# Substitutions in a minibinder against tRNA (adenine22-N1)-methyltransferase

The starting design was a helical minibinder of 66 residues, modelled against a tRNA (adenine22-N1)-methyltransferase from Bacillales. All structures and changes in binding described here were computed, with none measured at the bench.

Target sequence, possibly one domain of the enzyme: MNLSARLQLIADWLPAGCRFADIGSDHALLPVAAVRSGQAVFAVAGEVNDGPLEAARRQVAEAGETARISVRKGDGLAVITPGEVDVITIAGMGGALISSILDAGQAKLAGVKRLVLQPNVGGEFVRRWLLEHDWYLAEEAILEEDGKIYEVLMAEATADAEARNAELYRERQLAGGRVSLTRELLLMMGPRLTAAPNEVFFKKWKSELRKLEGIRRSVASSTLEASRQKEAELTRLSEQLKEVLACLPKDKQ

Starting binder: MTDEEIAGMSDPAFEAVIDIIDAEGPEDIEEIAEGYKELSEEEREFLIELFDDEELFEMVEKELNK

The binder lay across two patches. On one, F14, I18 and I21 of its second helix and L50 and F51 of its fourth met the target's largely helical stretch from I215 to L234, where binder D22 formed a salt bridge with target K230. On the other, binder P26, E55 and M59 rested against target residues from M93 to D103. Binder loops also reached the target's V121, F125 and R128.

## I18L

I18L, in the second helix, ranked lower than the starting design. Isoleucine had rested against target K230. Leucine branches one carbon farther from the backbone, but the variant could not be placed reliably enough to show the effect of that shape.

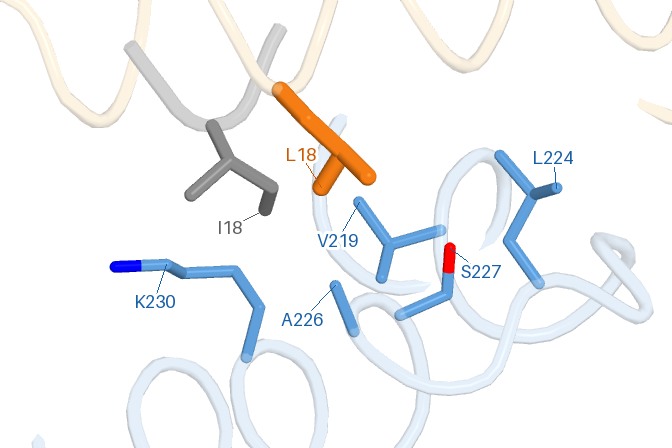
I18L near target S227 and K230, with the old side chain in gray, the new one in orange and target residues in blue. These views use one predicted model apiece and draw its polar contacts as dashes; the text counts only contacts that most of the models share.

## M9S

The loop substitution M9S gave a predicted loss. Methionine had touched target S218, and serine is much shorter and more polar. The variant's position was uncertain, leaving the cause open.

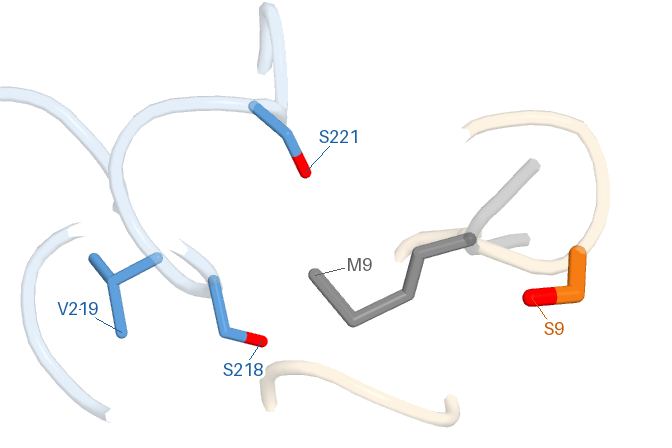
M9S, laid onto the earlier design's pose, with target S218, V219 and S221.

## F51H

In the fourth helix, F51H ranked lower. Phenylalanine had leaned on target I215, a nonpolar partner that may suit the more polar histidine poorly. No dependable arrangement emerged to check that inference.

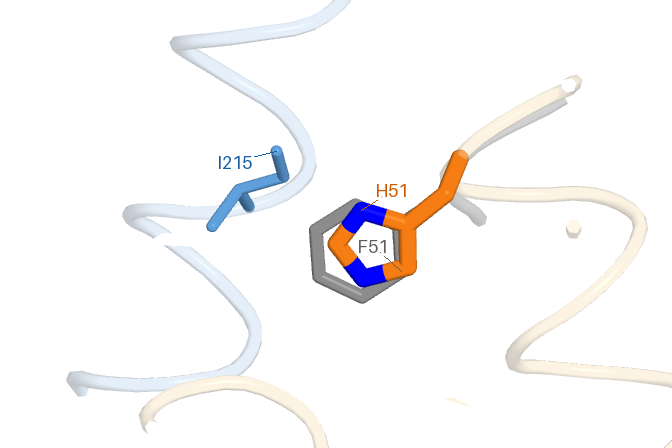
F51H beside target I215.

## E55L

A predicted loss followed E55L in the fifth helix. Glutamate had lain against M93 and G94 in a target loop. Leucine's contacts were unclear, though a side chain unable to form hydrogen bonds may be a poor partner for loop backbone.

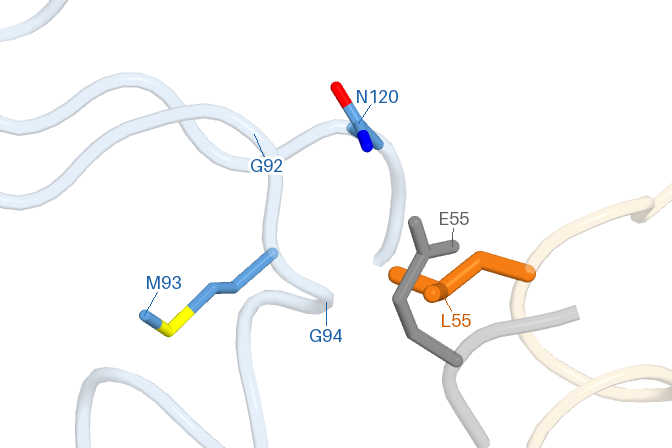
E55L with target G92, M93, G94 and N120.

## A23K

A23K, in a binder loop, ranked lower. A small methyl group against target F125 gave way to a long, charged chain. Lysine may have been hard to accommodate, but the modelled complex was too doubtful to tell.

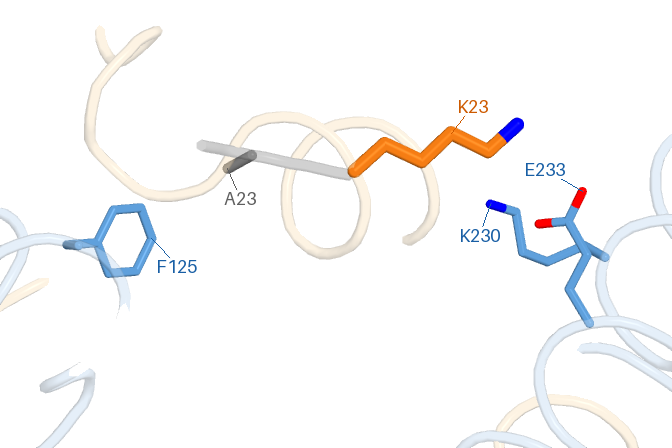
A23K, superimposed on the earlier design's pose, with target F125, K230 and E233.

## D11S

D11S brought a predicted loss. This second-helix aspartate had contacted target L224, and serine removed its charge and some of its reach. Without a trustworthy placement, the contacts offered no explanation.

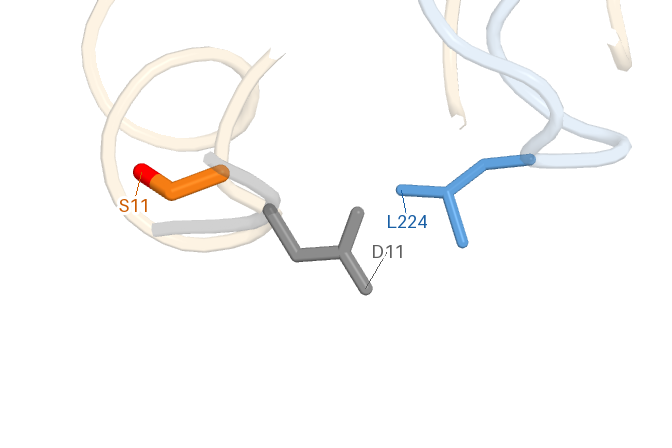
D11S, overlaid on the earlier design's pose, beside target L224.

## P26K

With P26K in the third helix, the binder ranked lower. Proline had sat against S99, S100 and D103 of a target helix, where its compact ring perhaps fitted better than flexible lysine. The new contacts were unresolved, and the starting sequence remained the working design.

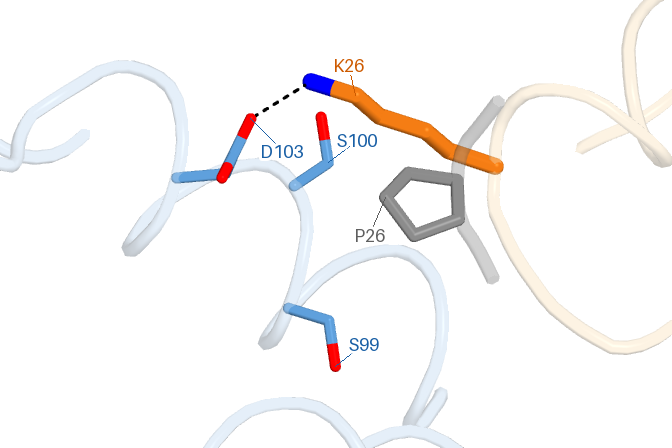
P26K facing target S99, S100 and D103.

## E55D

E55D produced a large predicted gain and became the working design. Where glutamate had simply rested on target M93 and G94, aspartate formed a hydrogen bond to the G94 backbone and touched target L97. Elsewhere, binder I18 gained contact with target S227, and the backbone of binder F51 formed a hydrogen bond to target K211.

Aspartate keeps glutamate's charge on a chain one carbon shorter. Taken with the loss for leucine, this suggested that the site favored a hydrogen bond acceptor held close to the binder's helix.

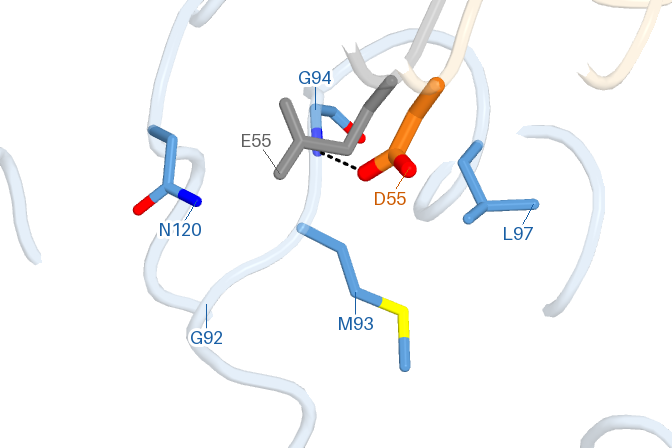
E55D with target M93, G94, L97 and N120.

## D53Y

The loop substitution D53Y ranked lower than the working design, which now carried E55D. Aspartate had touched target V121. Tyrosine kept that contact, added target G122 and F125, and formed a hydrogen bond to the backbone of target A96. These additions did not explain the loss, and showed that a busier interface need not rank higher.

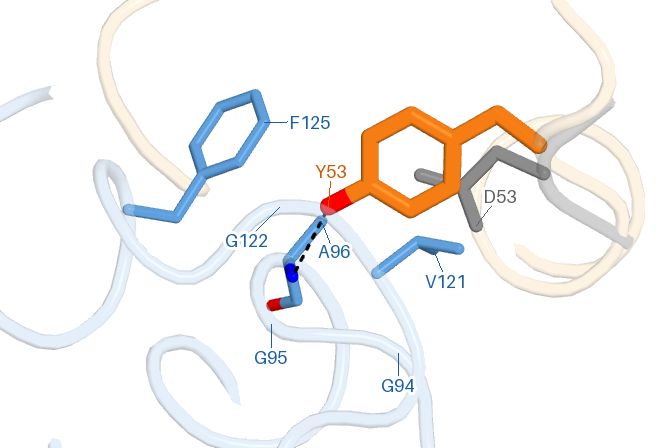
D53Y among target A96, V121, G122 and F125.

## F51V

F51V led to a predicted loss. Phenylalanine had covered target I215 while its backbone bonded to target K211. Valine lost both interactions and only grazed K211, although binder F14 picked up target V219. Since histidine had also ranked lower, position 51 appeared to need both size and nonpolar character.

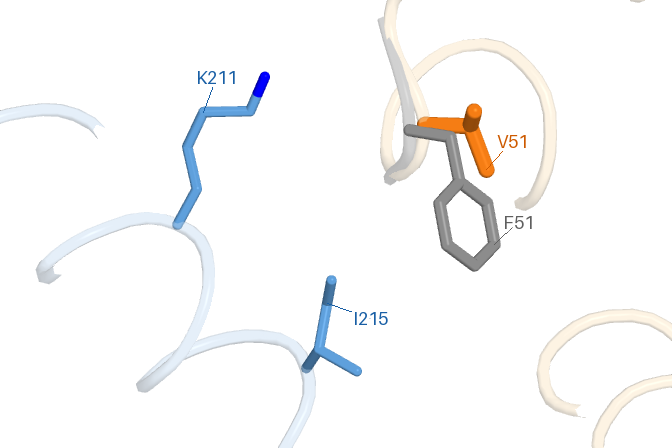
F51V beside target K211 and I215.

## G25I

G25I, in the loop before the third helix, ranked lower. Glycine had scarcely reached target F125, whereas isoleucine pressed against both F125 and target A96. Meanwhile, binder A23, E24 and P26 lost their respective contacts with target F125, R128 and S99. The added bulk may have displaced its neighbors, or the loop may have needed glycine's flexibility.

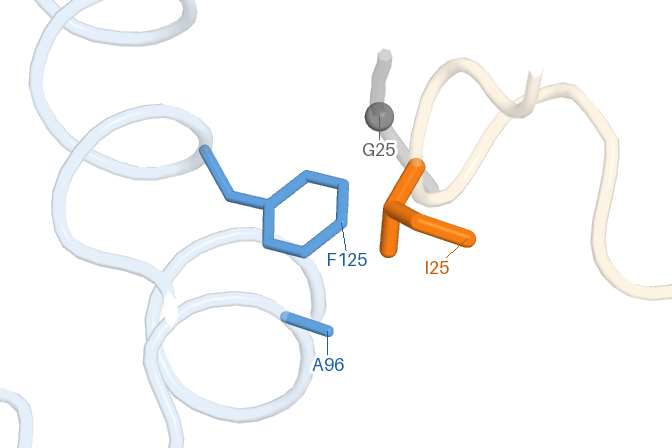
G25I with target A96 and F125.

## E24K

Reversing a charge in the same loop with E24K left the ranking about level, and the substitution was not kept. Both side chains lay against target R128, with lysine bringing a positive charge close to another. The lack of a clear penalty suggested that charge pairing mattered little here.

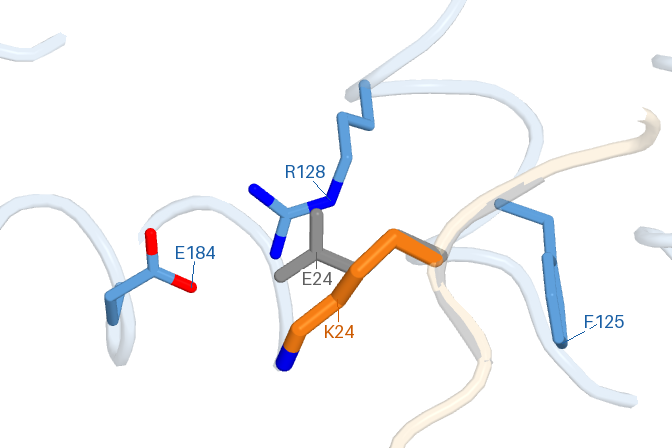
E24K near target F125, R128 and E184.

## F14Y

F14Y made no appreciable difference to predicted binding and was set aside. Phenylalanine in the second helix had contacted target S218 and S222. Tyrosine met target V219, S222, L224 and S227, with a hydrogen bond to the S227 backbone, and binder F46 gained target S218. However, binder E15 lost target L224, and binder I18 lost target A226 and S227, so the changes may have offset one another.

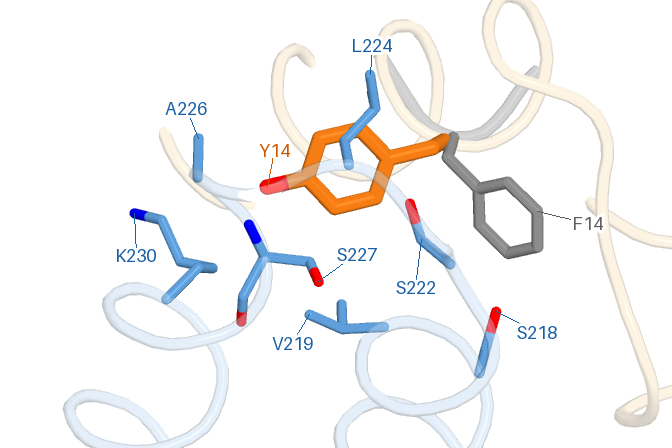
F14Y with target S218, V219, S222, L224 and S227.

## E15M

The neighboring substitution E15M ranked about the same as the working design and was not carried forward. Methionine preserved glutamate's contact with target L224 and extended to target A226, while binder F46 gained target S218. Extra nonpolar contact at this spot apparently offered little.

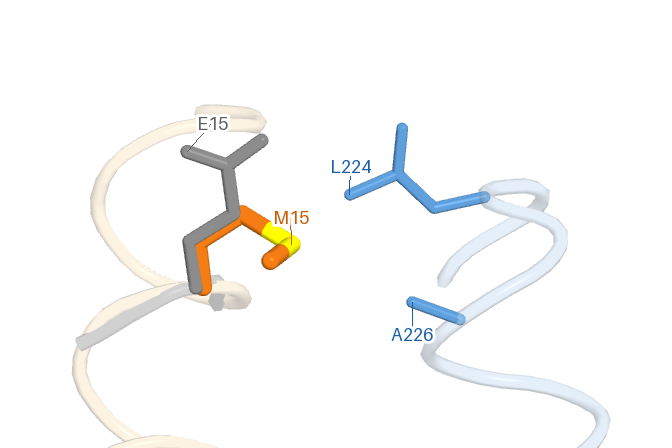
E15M beside target L224 and A226.

## M59F

M59F, in the fifth helix, caused a large predicted loss. Phenylalanine retained methionine's contacts with target A96 and L97 and added S100. Binder D55 gained a hydrogen bond to target N120 but lost target L97, binder F14 lost target S218, and binder E24 came near the like charge of target E184. The rigid ring may have shifted the binder where flexible methionine had conformed to the target helix.

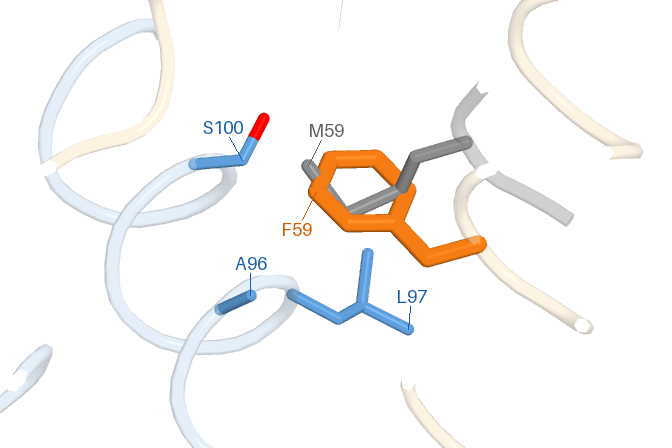
M59F against target A96, L97 and S100.

## M9F

M9F ranked higher and joined E55D in the working design. Although M9 had touched target S218 in the starting complex, it had no consistent target contact by this stage, and neither did phenylalanine. Elsewhere, binder F14 exchanged target S218 for S221, binder F46 gained S218, and binder E15 lost target L224.

Direct contacts therefore did not explain the gain. A large nonpolar residue might help organize this part of the binder, an inference also compatible with the earlier loss for serine.

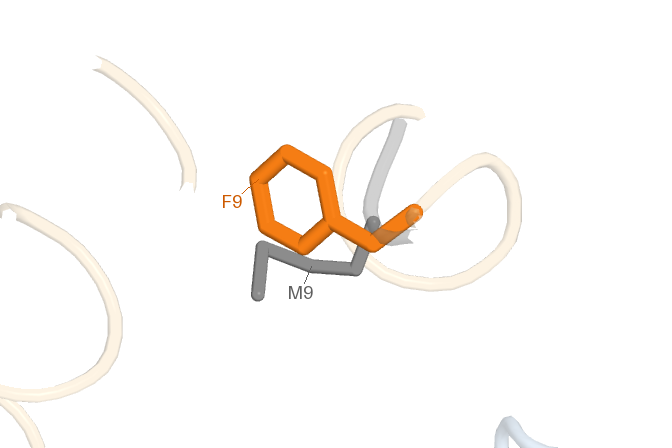
M9F, with no target residue close enough to be drawn.

## F14Y in the presence of F9

Repeated on the new working design, F14Y gave a predicted loss. Phenylalanine had rested on target S221 and S222, while tyrosine kept the S222 contact and formed a hydrogen bond to S221. In neither background did the hydroxyl bring a gain, perhaps because a new bond did not outweigh the cost of leaving water. The move from neutral to unfavorable showed that a substitution's effect can depend on the surrounding sequence.

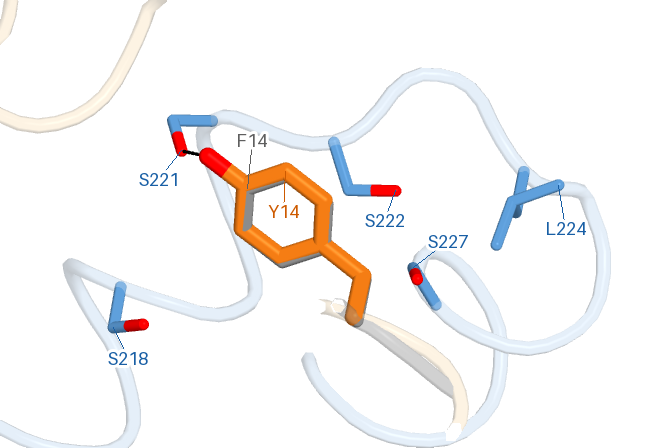
F14Y with target S218, S221, S222, L224 and S227.

## I6F

I6F, in the first helix, ranked lower. Isoleucine had only brushed target S218 and S221, and phenylalanine made fuller contact with both. Those small polar residues may offer an aromatic ring little, but the contacts alone did not account for the loss.

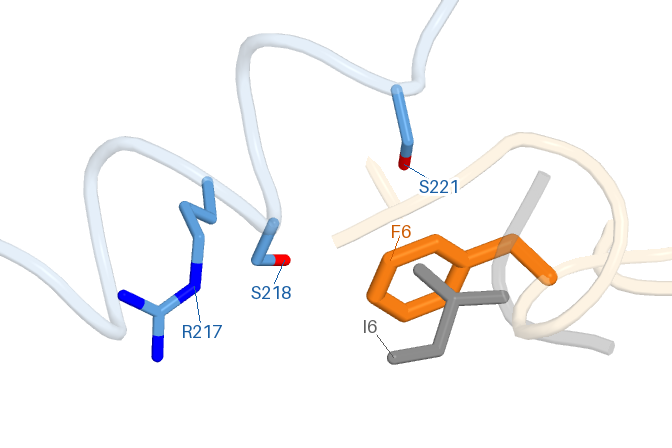
I6F near target R217, S218 and S221.

## The final design: E55D and M9F

The best design carried E55D and M9F. It ranked far higher than the start, and its interface was predicted with confidence.

Final binder: MTDEEIAGFSDPAFEAVIDIIDAEGPEDIEEIAEGYKELSEEEREFLIELFDDEDLFEMVEKELNK

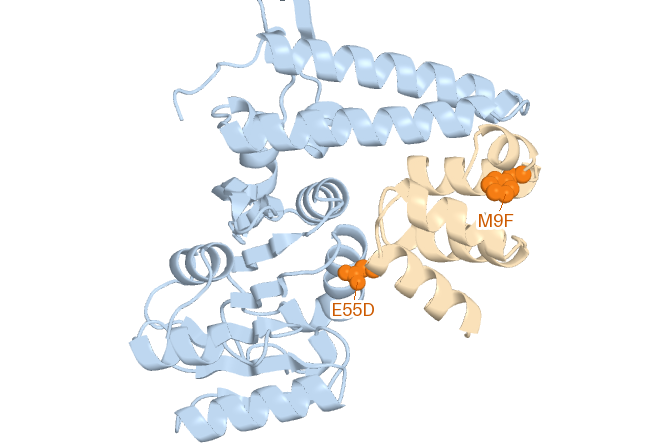
The whole final complex, with the target in pale blue, the binder in pale orange and the substituted side chains F9 and D55 as orange spheres.

## What this target wants from a binder

The predictions most clearly favored a short acidic side chain at binder position 55, bonded to the backbone of target G94, with flexible methionine at 59 against target A96 and L97. Nearby, they preferred the binder's compact A23, G25 and P26 to the larger replacements tried.

On the other patch, they favored phenylalanine at binder position 51 against target I215, phenylalanine at 14 against target S221 and S222, and isoleucine at 18 against target A226, S227 and K230. Phenylalanine at 9 appeared to help indirectly. Binder I21, F46 and L50 added packing, and binder D3, D22 and K62 formed salt bridges with target R217, K230 and D75, respectively, though none of these positions was varied.

The predictions argued against aromatic replacements at binder positions 6, 53 and especially 59, leucine at 55, serine at 9 or 11, and a smaller or more polar residue at 51. Extra contacts or hydrogen bonds did not by themselves bring a predicted gain, particularly when neighboring residues lost theirs.